The target is the DH domain of FYVE, RhoGEF and PH domain-containing protein 3 from Pongo abelii.

Target sequence: KLLHIAQELLHTEETYVKRLHLLDQVFCTRLTDAGIPPEVIMGIFSNISSIHRFHGQFLLPELKTRITEEWDTNPRLGDILQKLAPFLKMYGEYVKNFDRAVGLVSTWTQRSPLFKDVVHSIQKQEVCGNLTLQHHMLEPVQRVPRYELLLKDYLKRLPQDAPDQKDAERSLELISTAANHSNAA

Starting minibinder sequence: SAMEYLQQLLNYFIELYQAKRRGEDTPEVAARIKKRWDETAAEYEAVADEEDRLYLYRAIERFNKLLNQ

The two are predicted to dock like this:
Amino acid sequence: KLLHIAQELLHTEETYVKRLHLLDQVFCTRLTDAGIPPEVIMGIFSNISSIHRFHGQFLLPELKTRITEEWDTNPRLGDILQKLAPFLKMYGEYVKNFDRAVGLVSTWTQRSPLFKDVVHSIQKQEVCGNLTLQHHMLEPVQRVPRYELLLKDYLKRLPQDAPDQKDAERSLELISTAANHSNAA
Amino acid sequence: SAMEYLQQLLNYFIELYQAKRRGEDTPEVAARIKKRWDETAAEYEAVADEEDRLYLYRAIERFNKLLNQ
């Protein structure tokens, strides 16, 4: 059912924004405040702040309004998801940097008691769900393929004459291209 | 770099979106954001390769749609 797929998209986006907040506003901020060099911070977190801002300040509000308030009169996702397309290039940058980022976390955990203590302190908080910083850093890598899967399922259930058909197809095309770039990186 | 310009374009897109969401997108505010957007888009285009230029034109299309509604 179309609404169930839309609700799954919204629910998982809410969770994803919380994970981005954890990376951008908790791990990154605490390590910066502890005095970890800016070049290390940039190497670990890359452009996570821009990704977080897009999802938290634009995509989530758009989806929430459409799915919880407007769905009865405007059951469409394709127009919203197309707005991702020009900015999906940021995910390519994040993915290309991922191995370097994980290596920096490993190196600094071994060589800096300060880095290790800050990371371990944060990881003990309930919000981390007993997962490591490295696990949370993988979340953006996995998100674009999940959009692709949700859109494929959505399109299978969408009537061929639905107003959303063309926009949803265009969104899938754009998102699939971005997912392939992430895999190639 | 091209990525830094793209990130700045995103900032202006979000700024306009949030202003509209709050009912604060006066013609003056929208014009100011558009001026900064256009300046940054020109810088991006100057350094863009063919692929970057495609993403830029998609971003311009989305921004213009937002500006008009």
């Amino acid at each position: 059912k179309l609404l169930h797929i839309a609700q799954e998209l919204l629910h998982t986006e809410e969770t994803y924004v919380k994970r981005l907040h954890l990376l951008d506003q908790v791990f990154c901020t605490r390590l910066t405040d502890a005095g970890i060099p800016p070049e290390v911070i940039m190497g670990i977190f890359s452009n996570i702040s821009s990704i977080h801002r897009f999802h938290g300040q634009f995509l989530l509000p758009e989806l929430k309004t459409r799915i919880t308030e407007e769905w009865d009169t405007n059951p469409r996702l394709g127009d919203i998801l197309q707005k991702l397309a020009p900015f999906l290039k940021m995910y390519g940058e994040y993915v290309k940097n991922f191995d370097r980022a994980v290596g920096l976390v490993s190196t600094w955990t071994q060589r800096s008691p300060l880095f290790k203590d800050v990371v371990h302190s944060i990881q003990k908080q309930e919000v981390c769900g007993n997962l490591t910083l490295q696990h949370h850093m993988l979340e953006p890598v996995q998100r674009v393929p999940r959009y692709e899967l949700l859109l494929k399922d959505y399109l299978k259930r969408l009537p061929q004459d639905a107003p959303d058909q063309k926009d949803a197809e265009r969104s899938l095309e754009l998102i699939s291209t971005a997912a392939n770039h992430s895999n190639a990186a | 770099s091209a990525m830094e310009y793209l990130q700045q374009l995103l900032n202006y897109f979000i700024e306009l979106y949030q202003a509209k969401r709050r009912g604060e997108d006066t013609p003056e505010v929208a014009a100011r954001i558009k001026k900064r957007w256009d300046e940054t888009a020109a810088e991006y285009e100057a350094v863009a390769d063919e692929e970057d230029r495609l993403y830029l034109y998609r971003a311009i299309e989305r921004f213009n749609k937002l500006l008009n509604q």

Every structure and outcome here comes from computational prediction, with nothing measured in the lab.

## Met3Gln

Met3Gln, in the binder's first helix, comes out far behind in the prediction. The methionine lies against target Lys89, Met90 and Glu93, whereas the mutant cannot be placed reliably on the target. Glutamine has a similar reach, but its polar amide is probably a poor replacement for a hydrophobic thioether beside Met90. The starting design remains the parent.

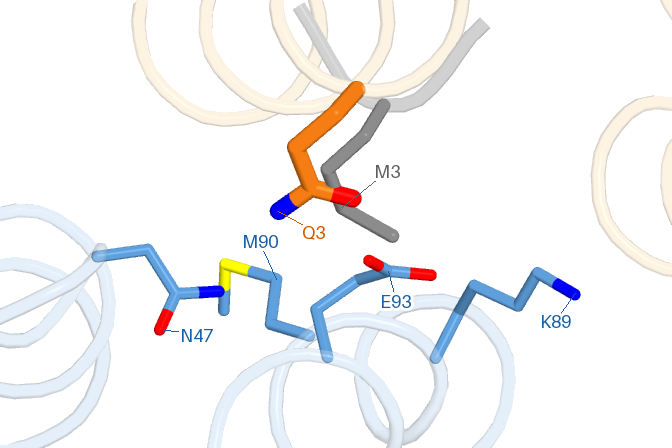
Met3Gln, with the old side chain in gray, the new one in orange, and target Asn47, Lys89, Met90 and Glu93 in blue. Here and below, any dashes link polar atoms that lie close in one sampled model; the discussion ignores those that don't recur across predictions.

## Phe13Ile and Tyr55Gln

With Phe13Ile in helix 1 and Tyr55Gln in helix 3, the mutant is predicted to bind far more weakly. In the parent, Phe13 meets target Phe58 and Phe87, and Tyr55 covers target Pro86 and Lys89. No dependable complex emerges for the mutant. Lost aromatic surface is a likely cause, though the two effects cannot be separated. Neither substitution is kept.

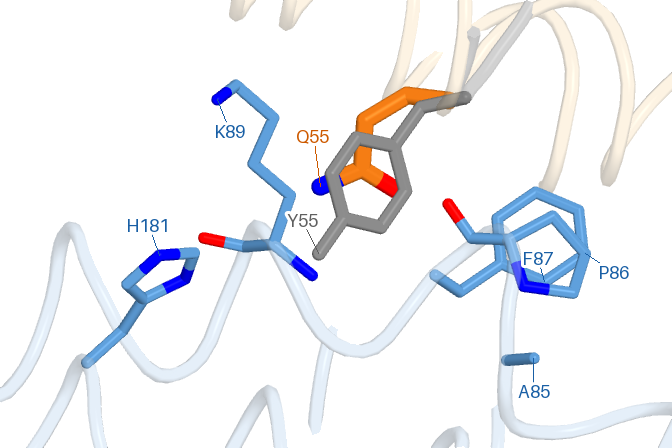
Tyr55Gln, with the mutant overlaid on the parent's pose, near target Pro86, Phe87, Lys89 and His181.

## Leu10Val and Ala59Ser

Combining Leu10Val in helix 1 with Ala59Ser in helix 3 makes the modelled interaction much weaker. Leu10 contacts target Ser50, Phe54, Phe87 and Met90, while Ala59 grazes target Pro86; the mutant's placement is uncertain. Valine's branching near the backbone may suit the helix poorly, or serine's hydroxyl may be unwelcome in a nonpolar spot. Both are dropped.

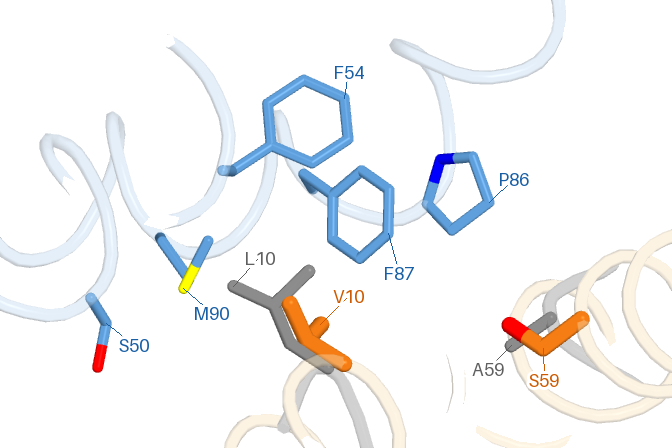
Leu10Val and Ala59Ser with target Ser50, Phe54, Pro86, Phe87 and Met90.

## Leu6Phe

The helix 1 mutant Leu6Phe is predicted to bind more weakly. The ring retains leucine's contacts with target Phe87 and Lys89, but binder Met3 loses target Met90, binder Glu51 loses its salt bridge to target Lys89, and binder Arg62 leaves target Pro86. The extra bulk seems to disturb the surrounding fit, and Leu6 stays.

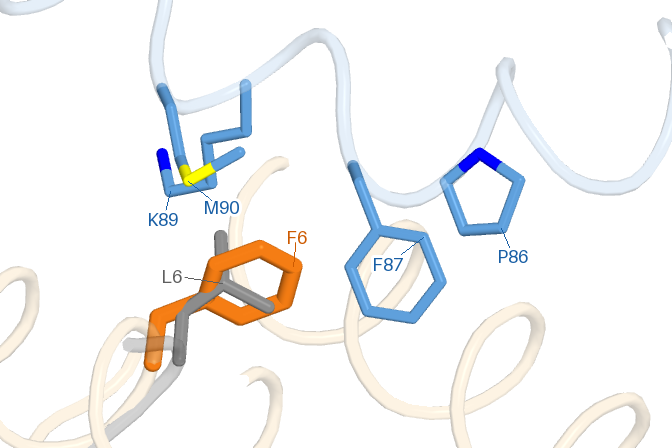
Leu6Phe beside target Pro86, Phe87, Lys89 and Met90.

## Leu10Tyr

Leu10Tyr falls far behind the parent in the prediction. Leucine occupies a largely hydrophobic site among target Ser50, Phe54, Phe87 and Met90, and the mutant yields no trustworthy arrangement to compare with it. A large, rigid ring with a polar tip may be hard to accommodate there. The parent is unchanged.

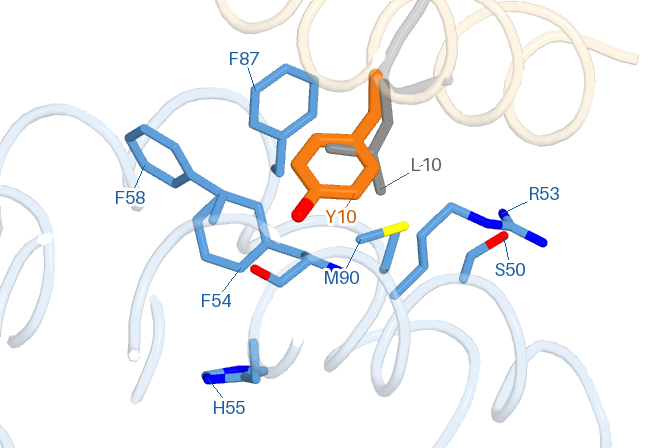
Leu10Tyr, with the mutant superimposed on the parent's pose, among target residues including Ser50, Phe54, Phe87 and Met90.

## Gln7Ser

Gln7Ser, in helix 1, leaves the modelled interaction about the same. Glutamine rests against target Ser50, and the shorter serine forms a hydrogen bond with that residue. One modest contact appears to substitute for another at this polar spot. The parent keeps Gln7.

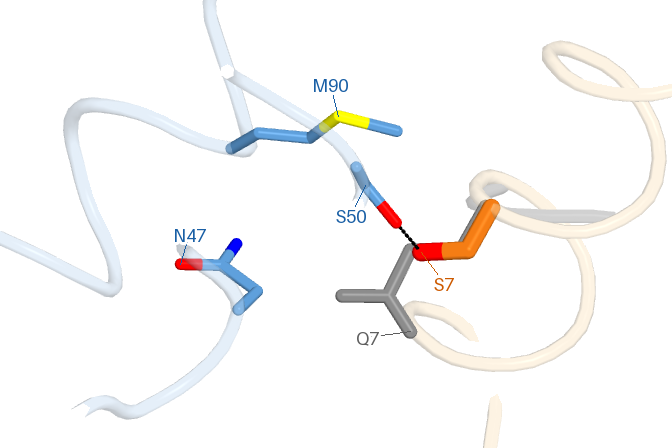
Gln7Ser with target Asn47, Ser50 and Met90.

## Asn11Ser

With Asn11Ser in helix 1, the binder is predicted to bind more tightly. Asparagine forms a hydrogen bond with target Arg53, which serine hardly reaches. The contacts do not explain the gain, although they suggest that this bond is dispensable, as hydrogen bonds that compete with water often are. The mutant becomes the parent.

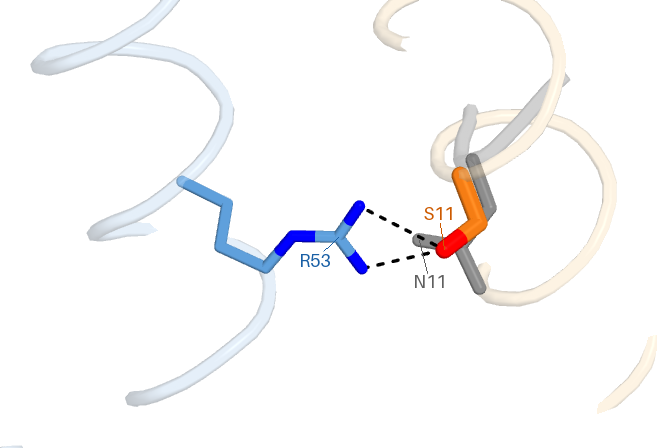
Asn11Ser next to target Arg53.

## Glu51His

Glu51His, in helix 3, weakens the modelled interaction. Glutamate forms a salt bridge with target Lys89, whereas histidine only brushes that lysine. The mostly neutral, less flexible histidine is probably a poorer partner for the lysine's ammonium group. Glu51 is retained.

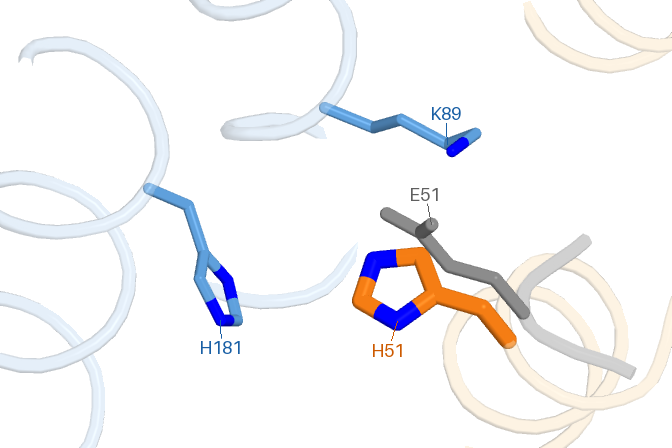
Glu51His with target Lys89 and His181.

## Arg58Trp

The helix 3 substitution Arg58Trp comes out ahead in the prediction. Arginine contacts target Ala85 and Pro86; tryptophan keeps both and extends to target Leu174 and Thr177. Binder Tyr55 also gains contact with target Ala178 and a hydrogen bond to target His181, which binder Glu51 now touches too. The broad indole ring likely suits this fairly nonpolar patch, drawing another stretch of target helix into the interface. Trp58 joins Ser11 in the parent.

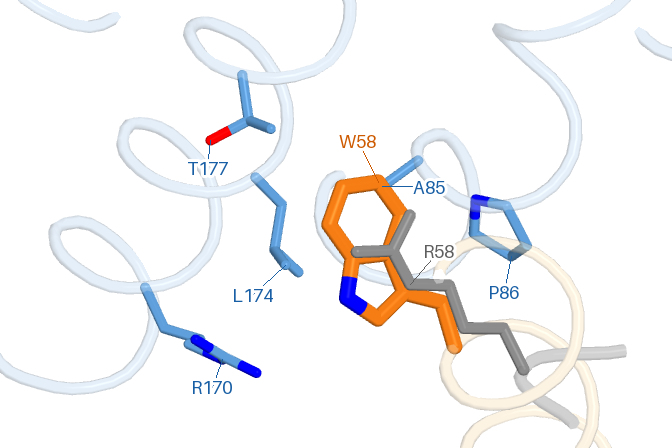
Arg58Trp among target Ala85, Pro86, Arg170, Leu174 and Thr177.

## Leu6Val and Trp58Leu

Together, Leu6Val and Trp58Leu give a mutant predicted to bind much more weakly. Leu6 sits against target Phe87 and Lys89, which valine only skims. Leucine at binder position 58 holds target Pro86 and Leu174 but gives up Ala85 and Thr177. Binder Gln7, Glu51 and Tyr55 also lose their respective links to target Ser50, Lys89 and Ala178. Shrinking side chains on both helices plausibly loosens the fit, with the share of each unknown. Neither is carried forward.

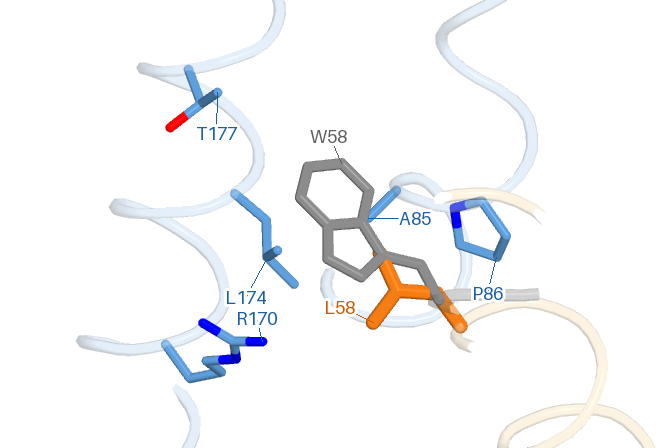
Trp58Leu with target Ala85, Pro86, Arg170, Leu174 and Thr177.

## Ile14Val

Ile14Val, in helix 1, comes out level with the parent in the prediction. Valine preserves isoleucine's contacts with target Arg53 and Gln57, and both it and binder Phe13 pick up target Phe54. Meanwhile, binder Arg62 approaches the similarly charged target Arg170. These shifts may offset one another or simply matter little. Ile14 stays.

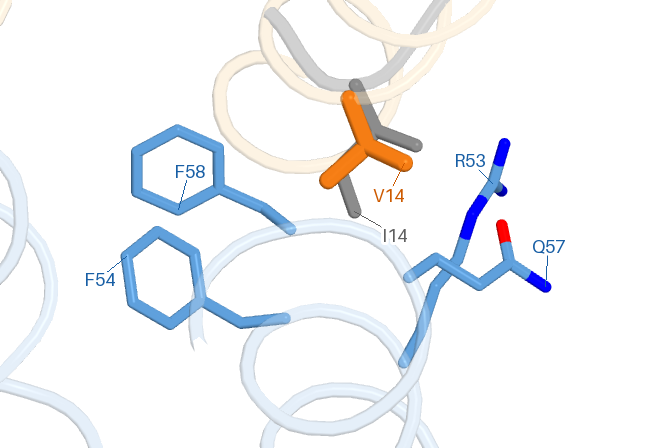
Ile14Val beside target Arg53, Phe54, Gln57 and Phe58.

## Leu10Ala and Arg62Val

When Leu10Ala in helix 1 is paired with Arg62Val in helix 3, the modelled interaction gets stronger. Alanine keeps target Phe87 and Met90 but no longer reaches Ser50 or Phe54. Valine retains target Lys83, giving up arginine's hydrogen bond to target Gln82 and its contact with Pro86. Elsewhere, binder Leu6 and Gln7 gain target Met90, Gln7 forms a hydrogen bond with target Asn47, and binder Trp58 loses target Ala85.

The smaller side chains may let the helices settle more favorably, but neither substitution can be credited alone. Both enter the parent.

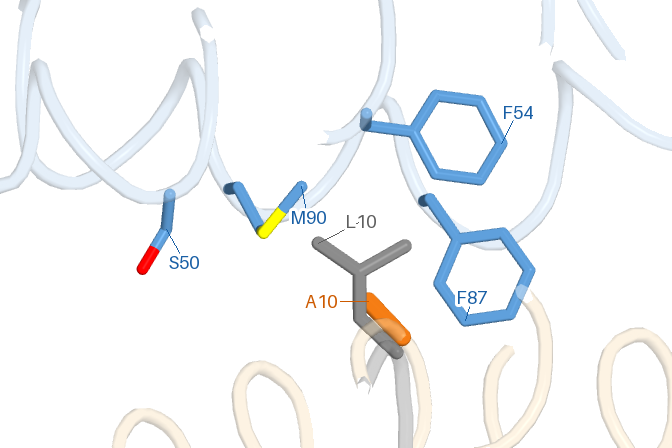
Leu10Ala with target Ser50, Phe54, Phe87 and Met90.

## Trp37Phe

Predicted binding is essentially unchanged by Trp37Phe in helix 2. Tryptophan makes only glancing contact with target Phe87, and phenylalanine has no consistent target partner. Contact with target Pro86 passes from binder Ala59 to Val62. Position 37 appears peripheral to the interface, and the parent keeps its tryptophan.

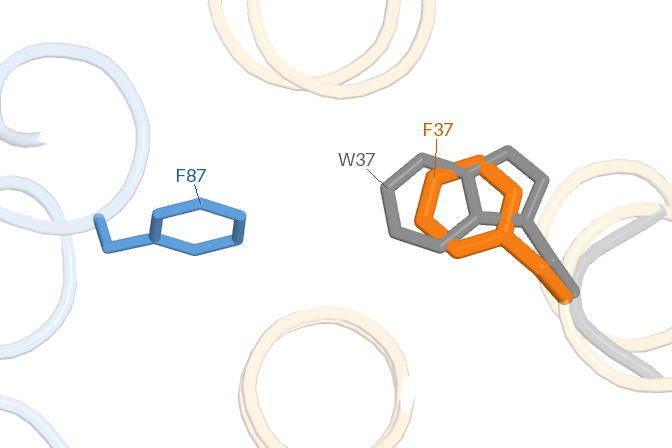
Trp37Phe with target Phe87.

## Glu51Gln

The Glu51Gln mutant is predicted to bind about as tightly as the parent. The salt bridge with target Lys89 becomes a hydrogen bond, and contact with target His181 persists. Set beside the histidine result in an earlier parent, this suggests that a well-placed polar partner for Lys89 matters more than a negative charge. The substitution is not adopted.

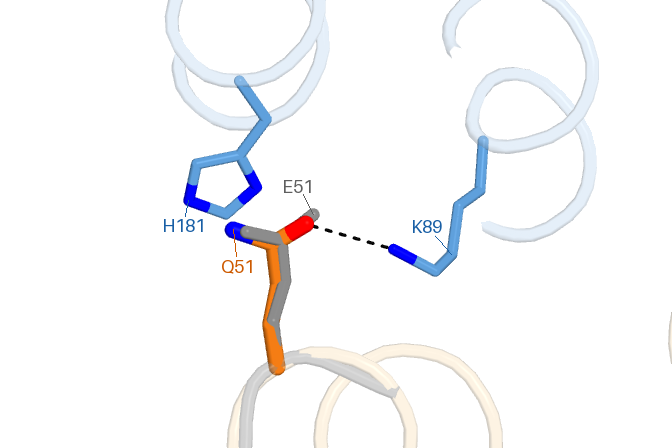
Glu51Gln near target Lys89 and His181.

## Ala10Tyr

Ala10Tyr makes the modelled interaction far weaker. Like alanine, tyrosine touches target Phe87 and Met90, and it adds contact with target Pro86 and hydrogen bonds to the backbone of Pro86 and Phe87. Binder Trp58 regains target Ala85, but binder Leu6, Gln7 and Phe13 lose target Phe87, Asn47 and Phe54, respectively. The ring seems to make its contacts at its neighbors' expense, consistent with the Leu10Tyr outcome. Ala10 remains.

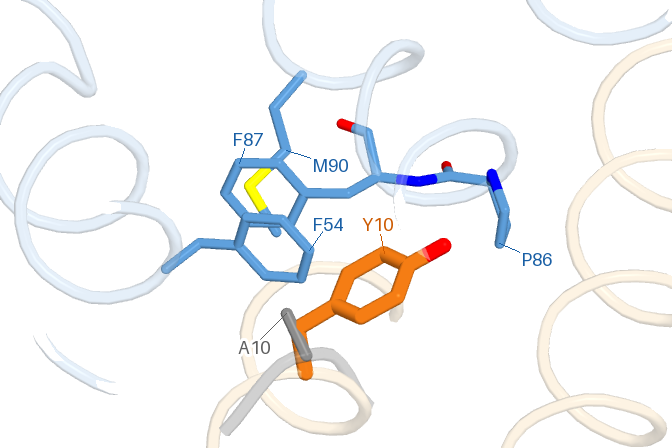
Ala10Tyr among target Phe54, Pro86, Phe87 and Met90.

## Gln7Lys and Val62Gln

A mutant carrying Gln7Lys and Val62Gln roughly ties with the parent in the prediction. Lysine stays against target Ser50 and Met90 but lacks the hydrogen bond to Asn47. Where valine only touches target Lys83, glutamine forms hydrogen bonds with both Gln82 and Lys83. Binder Trp58 recovers target Ala85, while binder Ala59 loses target Phe87 and binder Lys65 loses its bond to Gln82. Gains and losses may balance, and neither substitution is kept.

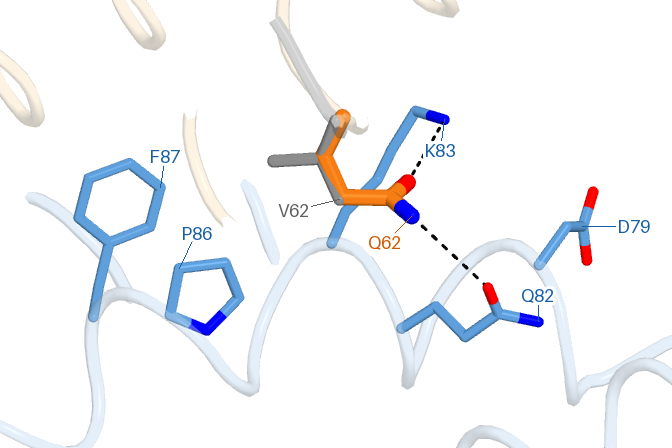
Val62Gln with target Asp79, Gln82, Lys83, Pro86 and Phe87.

## Ser11Trp

With Ser11Trp, the modelled interaction holds steady. Serine scarcely meets target Arg53, whereas tryptophan lies against it. Aromatic rings often pair well with arginine, but the added contact brings no evident benefit, again suggesting that this position gains little by engaging Arg53. Ser11 is retained.

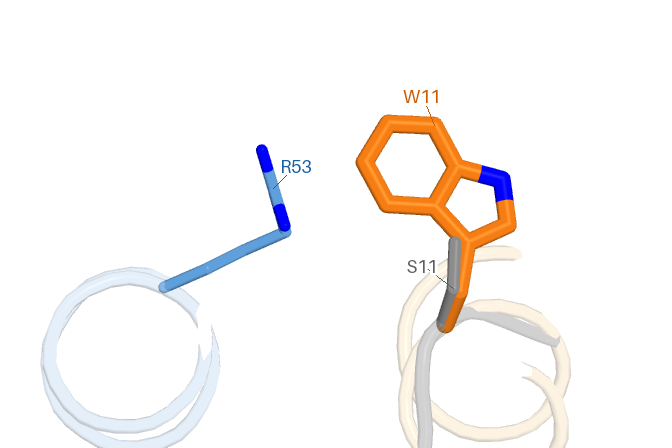
Ser11Trp beside target Arg53.

## Final design and target preferences

The best design carries Leu10Ala, Asn11Ser, Arg58Trp and Arg62Val. It comes out far ahead of the starting design in the prediction, with a confidently modelled interface.

Final sequence: SAMEYLQQLASYFIELYQAKRRGEDTPEVAARIKKRWDETAAEYEAVADEEDRLYLYWAIEVFNKLLNQ

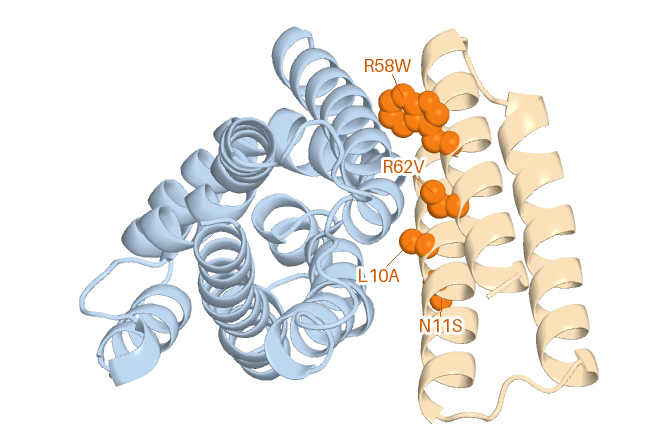
The final complex, with the target in pale blue, the binder in pale orange and the side chains that differ from the start as orange spheres.

The predictions favor a binder whose first and third helices cover the target's hydrophobic surface around Phe54, Phe58, Pro86, Phe87 and Met90. Binder Met3 and Leu6 supply medium-sized nonpolar side chains, and Phe13 and Tyr55 supply aromatic rings, although those two are tested only together. Alanine fits at binder position 10, at least alongside Arg62Val, and a large aromatic at position 58 extends the interface to target Leu174 and Thr177.

Around this core, the predictions favor glutamate or glutamine at binder position 51 as a partner for target Lys89, and serine over asparagine at position 11, where tryptophan also fits. Binder positions 7, 14, 37 and 62 tolerate the alternatives tried. Binder Tyr17, Gln18, Arg21, Asp52 and Lys65 add polar contacts whose importance is untested.

The binder substitutions to avoid, on these predictions, are glutamine at position 3, phenylalanine at 6, tyrosine at 10 and histidine at 51. The same holds for removing the rings at 13 and 55 together, shrinking 6 and 58 together, and pairing Val10 with Ser59.